Q: The target is laminin subunit alpha from Eumalacostraca, possibly a single domain of it: MCASGYHGKATKGTPYDCLICACPLPSKTNNFAESCDFLDDGQSIRCDCKEGYVGERCEHCAAGYYGQPEILGQRCQPCQCNENINPNDLDACDYITGHCLTCLNNTYGNACERCAPGYFGDAIALKNCEHHCLAYQHTWSQDI

The starting minibinder is: PLSPVEAYRQIYALRKSGDEATYELVIRLSEDFLRRFPGTRYAANARFVLARTRRRLAELRAAQ

A model of the two together, with the target as the first chain:
């Protein structure tokens, strides 16, 4: 079996037994596959992408990651949202820019670094954003 | 129920297990994923895993 990121069979001892997967580029710098196969049509490659990469040729970042892995020298990086996103949410951050889109814990901002409008606290260290006027909005409730 | 990314990560974690029962599970999970989430960016990856796992299971059974 070939090493990670290569395909073929290492049985004949030739320089062509194992070839780098073009996932997405045929370069060690931009090969983000653990393995790859050619499909039965002989024209299409399929890539088994490393964590953080998705797409037929690992050309996209997975949820919770951002970057443009098709650009030589670039890689996918975890979105830095101050632990205020669900990293399993497809829409948690913008996969190109890394801007945080769906902030949790009553936070907002490009890095979920501020309490949302109407909330007060520390979004980063204490994670205690609470509604400033919550007590004024909940008068005597008959439902409890 | 699992989100698309959680479902794909489960398939990803199991894909190299090497035993028949786990290969059958991965096939079932991949088929279910493709039914439920065909339009996500993980669909191509789930198709890869499904095809390879079917091939690996067939090879395992042929080898006894």

A: All structures and binding effects here are computed predictions, not experimental measurements.

Q: True or false: the binder swap Asn45Gln weakens predicted binding.

A: True. Glutamine keeps the amide in helix 3 but extends it by one carbon. Neither version has a reliable pose on the target, so contacts cannot explain the drop. The starting design remains the baseline.

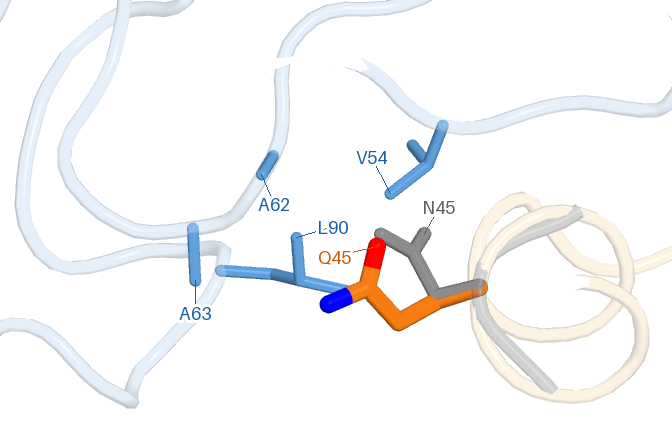
Asn45Gln beside target Val54, Ala62, Ala63 and Leu90, with the old binder laid onto the new pose, the old side chain gray, the new one orange and target residues blue. These views use one predicted model apiece and draw its polar contacts as dashes; the description keeps to bonds found in a majority of the models.

Q: Would Asn45Pro + Arg52Lys leave predicted binding unaffected?

A: No, it drops. Both swaps lie in helix 3, which proline may disrupt because it lacks a backbone hydrogen-bond donor. With the pose still uncertain, neither swap can be singled out.

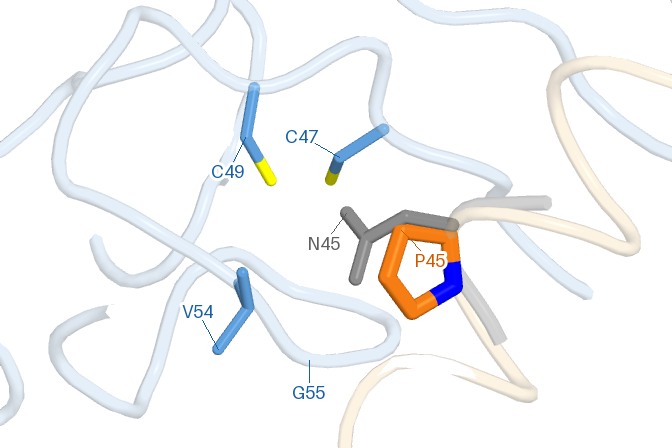
Asn45Pro with target Cys47, Cys49, Val54 and Gly55.

Q: Does modelled binding survive Pro4Ala + Tyr12Ile intact?

A: No, it weakens. Helix 1 loses a rigid proline and an aromatic ring with a hydroxyl, but there are no dependable contacts to compare.

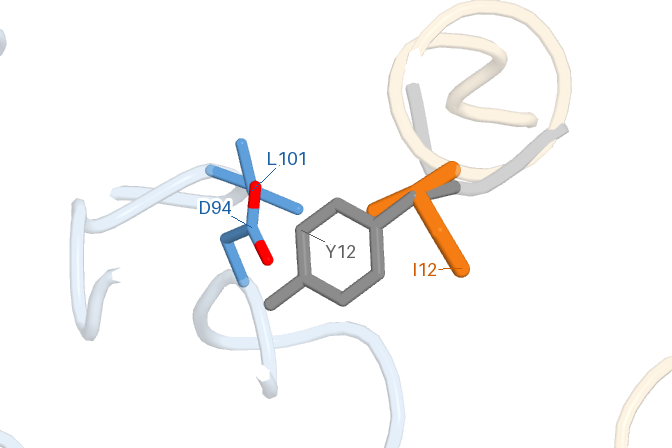
Tyr12Ile near target Asp94 and Leu101, with the old binder laid onto the new pose.

Q: True or false: Arg15Met + Tyr42Trp + Arg55Glu makes a weaker predicted binder.

A: True. The swaps remove positive charge from helices 1 and 3 and enlarge the ring at position 42. The binder's placement stays unresolved, and so does the cause.

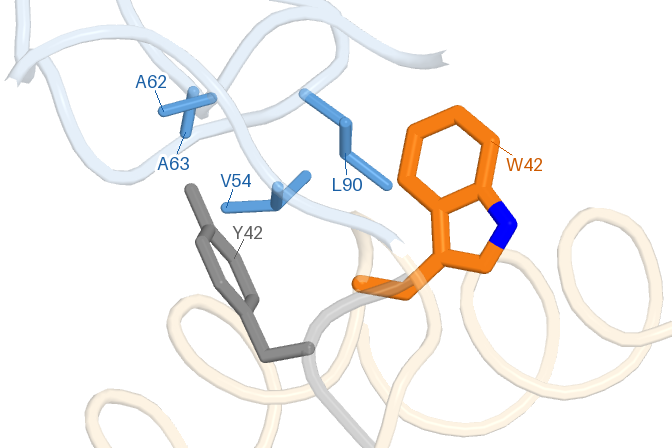
Tyr42Trp with target Val54, Ala62, Ala63 and Leu90.

Q: Is computed binding unaffected by Tyr12Glu + Arg47Phe + Arg52Phe?

A: No, it falls. Helix 1 gains an acid, while helix 3 trades arginines for hydrophobic rings. The binder becomes more negative and still has no convincing pose.

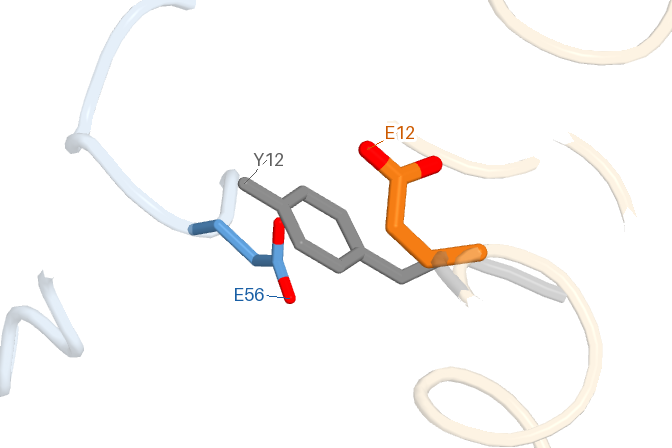
Tyr12Glu near target Glu56, with the old binder laid onto the new pose.

Q: Does predicted binding hold up under Arg15Tyr + Tyr42Phe + Phe48His?

A: No, it declines. Helix 1 loses a charge, and helix 3 loses a hydroxyl and gains a smaller, polar ring. No trustworthy contacts show which matters.

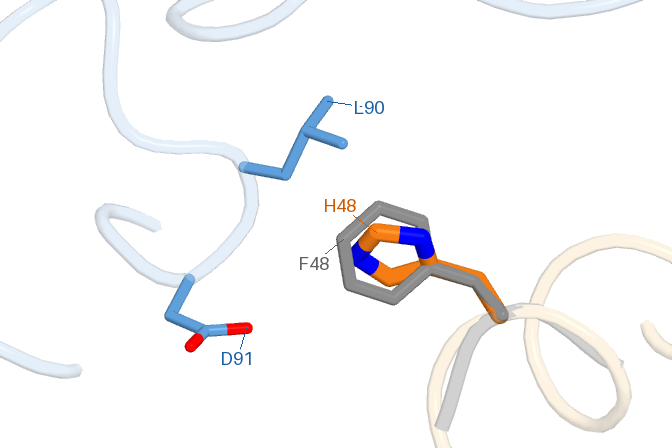
Phe48His near target Leu90 and Asp91, with the old binder laid onto the new pose.

Q: True or false: Arg9Glu + Tyr12Ala + Phe48Leu lowers expected affinity.

A: True. The design reverses a charge in helix 1 and strips aromatic rings from helices 1 and 3, again without a settled pose to explain the result.

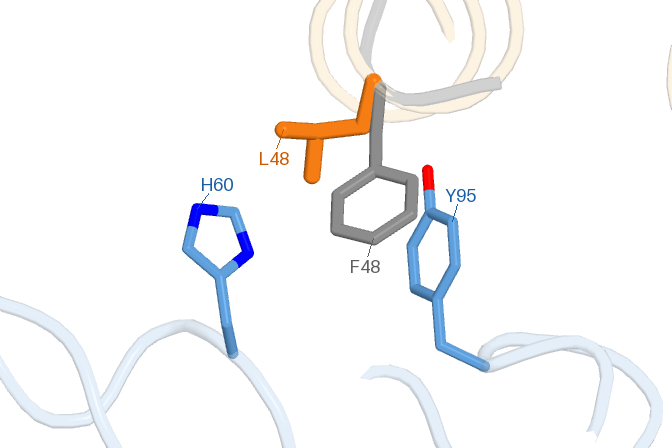
Phe48Leu near target His60 and Tyr95, with the old binder laid onto the new pose.

Q: Would Arg15Met + Tyr42Ile + Phe48Arg leave modelled binding as it is?

A: No, it drops. A positive charge effectively moves from helix 1 to helix 3, which gives up two rings. Where the binder sits remains unclear.

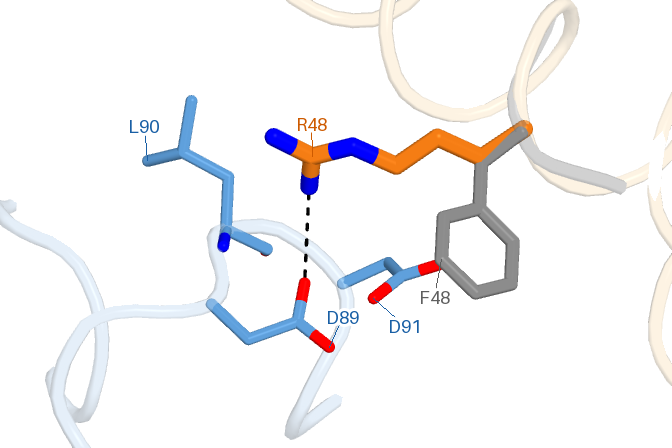
Phe48Arg near target Asp89, Leu90 and Asp91, with the old binder laid onto the new pose.

Q: Does predicted binding survive Arg41Trp + Phe48Trp?

A: No, it weakens. Tryptophans in helix 3 and the loop before it offer more surface to bury, yet no well-defined interface emerges.

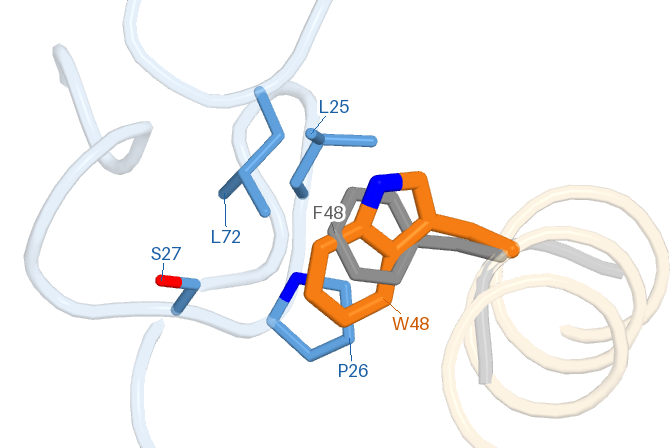
Phe48Trp near target Leu25, Pro26, Ser27 and Leu72, with the old binder laid onto the new pose.

Q: True or false: Lys16Arg + Arg47Trp + Phe48Asp weakens computed binding.

A: True. The loop after helix 1 keeps its charge, while helix 3 becomes more acidic. The pose is too uncertain to show a cause.

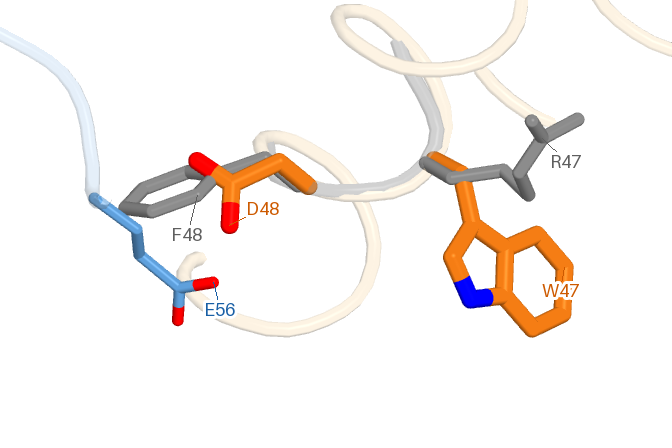
Phe48Asp and Arg47Trp near target Glu56, with the old binder laid onto the new pose.

Q: Is predicted binding unchanged by Val5Ile + Arg15Trp?

A: No, it falls. Both swaps add hydrophobic bulk to helix 1 without anchoring the binder. The baseline is still the starting design.

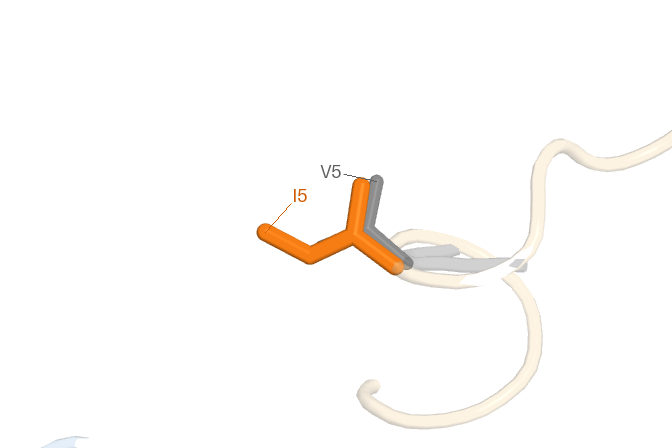
Val5Ile, with the old binder laid onto the new pose and no target residue close enough to draw.

Q: Does modelled binding survive Glu6Gly intact?

A: Yes, and it improves greatly, making this the new baseline. The binder now has a credible pose, although Gly6, in helix 1, makes no lasting target contact. The effect seems indirect: removing a negative charge may ease the approach to an acid-rich site, or losing the side chain may give its neighbors room.

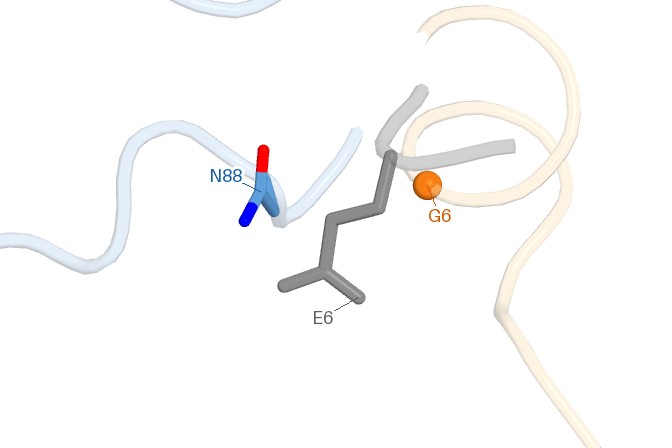
Glu6Gly with target Asn88.

Q: True or false: Val5Trp + Phe48His makes a weaker predicted binder.

A: True, far weaker, and the pose becomes unreliable. In the baseline, binder Val5 nestles against target Ala63, Asn88 and Leu90, while binder Phe48 lies across the target's strands at Asp37, Arg46, Cys47 and Asp48. Tryptophan may be too bulky for the first spot, and histidine may cover the second less well. Either or both could be responsible.

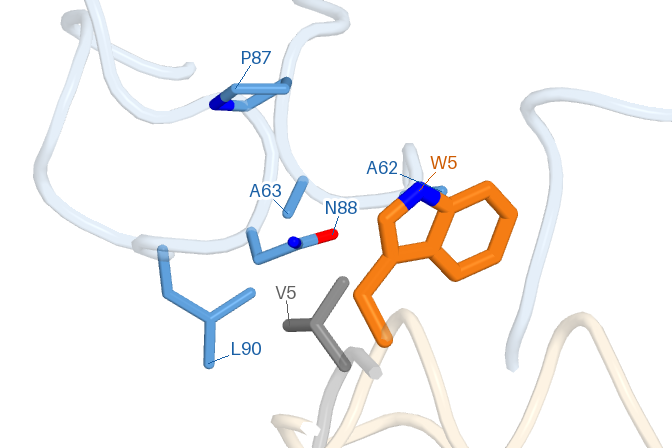
Val5Trp with target Ala62, Ala63, Pro87, Asn88 and Leu90.

Q: Would Pro4Val + Tyr23Met leave predicted binding unaffected?

A: No, it rises, and both swaps join the baseline. Neither position, in helices 1 and 2 respectively, touches the target consistently before or after. Binder Arg9 even loses its hydrogen bond to the backbone of target Ala63, so contacts do not explain the gain.

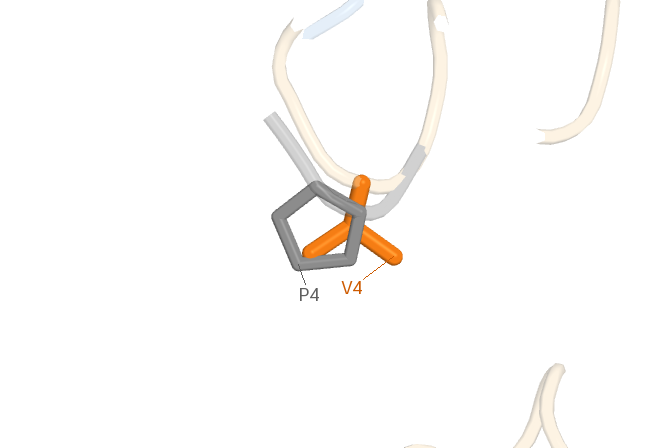
Pro4Val, with no target residue close enough to draw.

Q: Does computed binding withstand Val5Thr + Tyr8Leu?

A: No, it weakens sharply, and no clear pose remains. Threonine matches valine in size but brings a hydroxyl to where binder Val5 meets target Ala63, Asn88 and Leu90, which may be costly. Binder Tyr8 only grazes target Val54, though its ring could also support the binder's fold. The two effects cannot be separated.

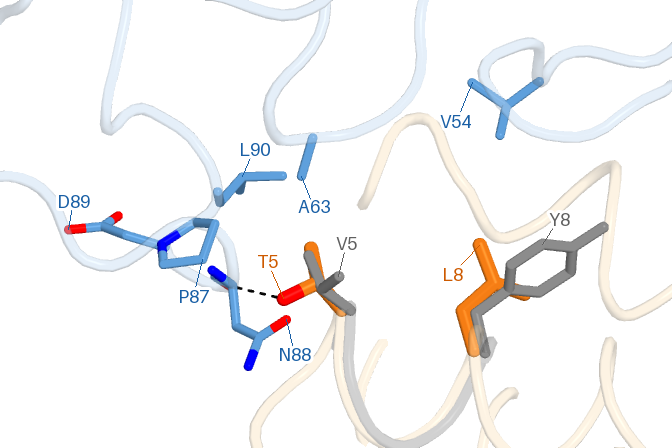
Val5Thr and Tyr8Leu with target Val54, Ala63, Pro87, Asn88, Asp89 and Leu90.

Q: True or false: Ser3Asn + Tyr42Leu lowers predicted affinity.

A: True, by a large margin, and the pose is no longer dependable. Binder Ser3, in the opening loop, just brushes target Asn88. Binder Tyr42 rests against target Val54, Ala62 and Leu90 and hydrogen-bonds to the backbone of Ala63. Leucine lacks both ring and hydroxyl, making it the likelier cause, though it is not tested alone.

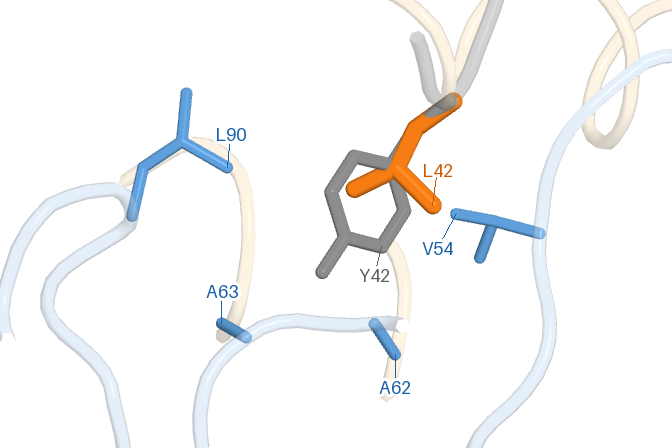
Tyr42Leu with target Val54, Ala62, Ala63 and Leu90, the variant laid onto the earlier design's pose.

Q: Is modelled binding unaffected by Ala13Lys + Leu14Arg + Leu60Ala?

A: No, it rises, and all three enter the baseline. Positions 13 and 14 in helix 1 and 60 in helix 3 have no persistent target contact in either version, and binder Val5 loses touch with target Ala63. The added positive charge may suit the acidic site from a distance, but contacts do not account for the gain.

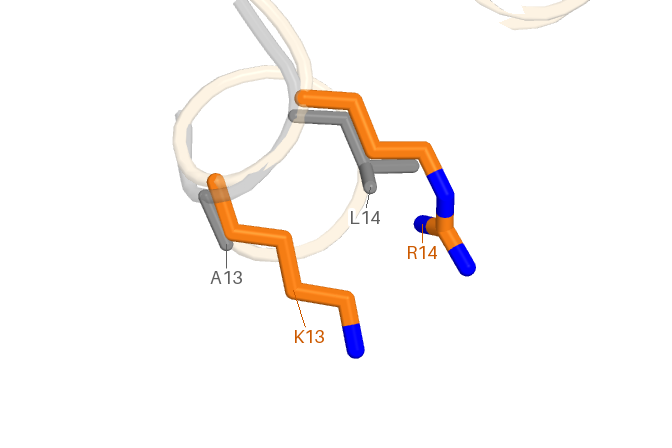
Ala13Lys and Leu14Arg, with no target residue close enough to draw.

Q: Does predicted binding survive Arg52Lys intact?

A: No, it weakens greatly, so the baseline stands. From helix 3, binder Arg52 hydrogen-bonds to target Ser35 and forms salt bridges with target Asp37 and Asp48. Lysine keeps only the Asp37 bridge. Arginine's broad guanidinium group can engage several partners at once, which probably explains why the same charge is not enough.

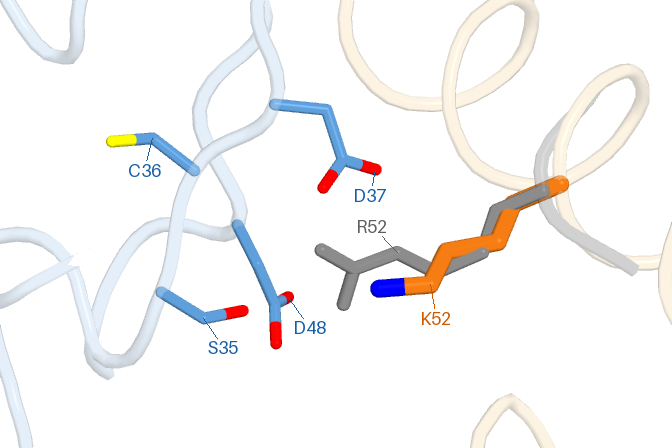
Arg52Lys with target Ser35, Cys36, Asp37 and Asp48.

Q: Which design comes out best overall?

A: The one carrying Pro4Val + Glu6Gly + Ala13Lys + Leu14Arg + Tyr23Met + Leu60Ala. It has a well-defined modelled interface and is predicted to bind far better than the start. Its sequence is: PLSVVGAYRQIYKRRKSGDEATMELVIRLSEDFLRRFPGTRYAANARFVLARTRRRLAEARAAQ

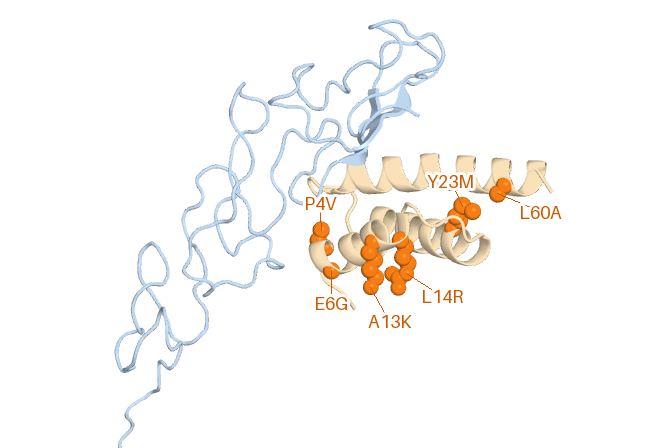
The whole final complex, with the target pale blue, the binder pale orange and side chains that differ from the start as orange spheres.

Q: What does this target want from a binder?

A: The predictions favor positive side chains facing its acidic strands. Binder Arg52 has the clearest support, reaching target Ser35, Asp37 and Asp48. Binder Arg15 forms salt bridges with target Glu34 and Asp48, and binder Lys16 with Glu34.

They also favor aromatics, with binder Phe48 across the strands and binder Tyr42 against target Val54, Ala62 and Leu90. A small hydrophobic side chain seems to suit binder position 5, beside target Asn88 and Leu90. These preferences rest on contacts and combined swaps.

Hydrogen bonds to the target's backbone help define the pose: binder Tyr12 to target Cys49 and Glu51, binder Arg41 to target Gly55 and Cys61, binder Tyr42 to target Ala63, and binder Asn45 to target Gly55. Binder Arg9 also hydrogen-bonds to target Asn88, and binder Ala44 sits against target Glu56.

The predictions argue against glutamate at binder position 6 and lysine at 52. More tentatively, they argue against a bulky or polar residue at 5 and against replacing the rings at 42 and 48. Every swap carried forward lies at a position without lasting target contact, so the predictions favor keeping the contacting side chains and tuning the residues around them.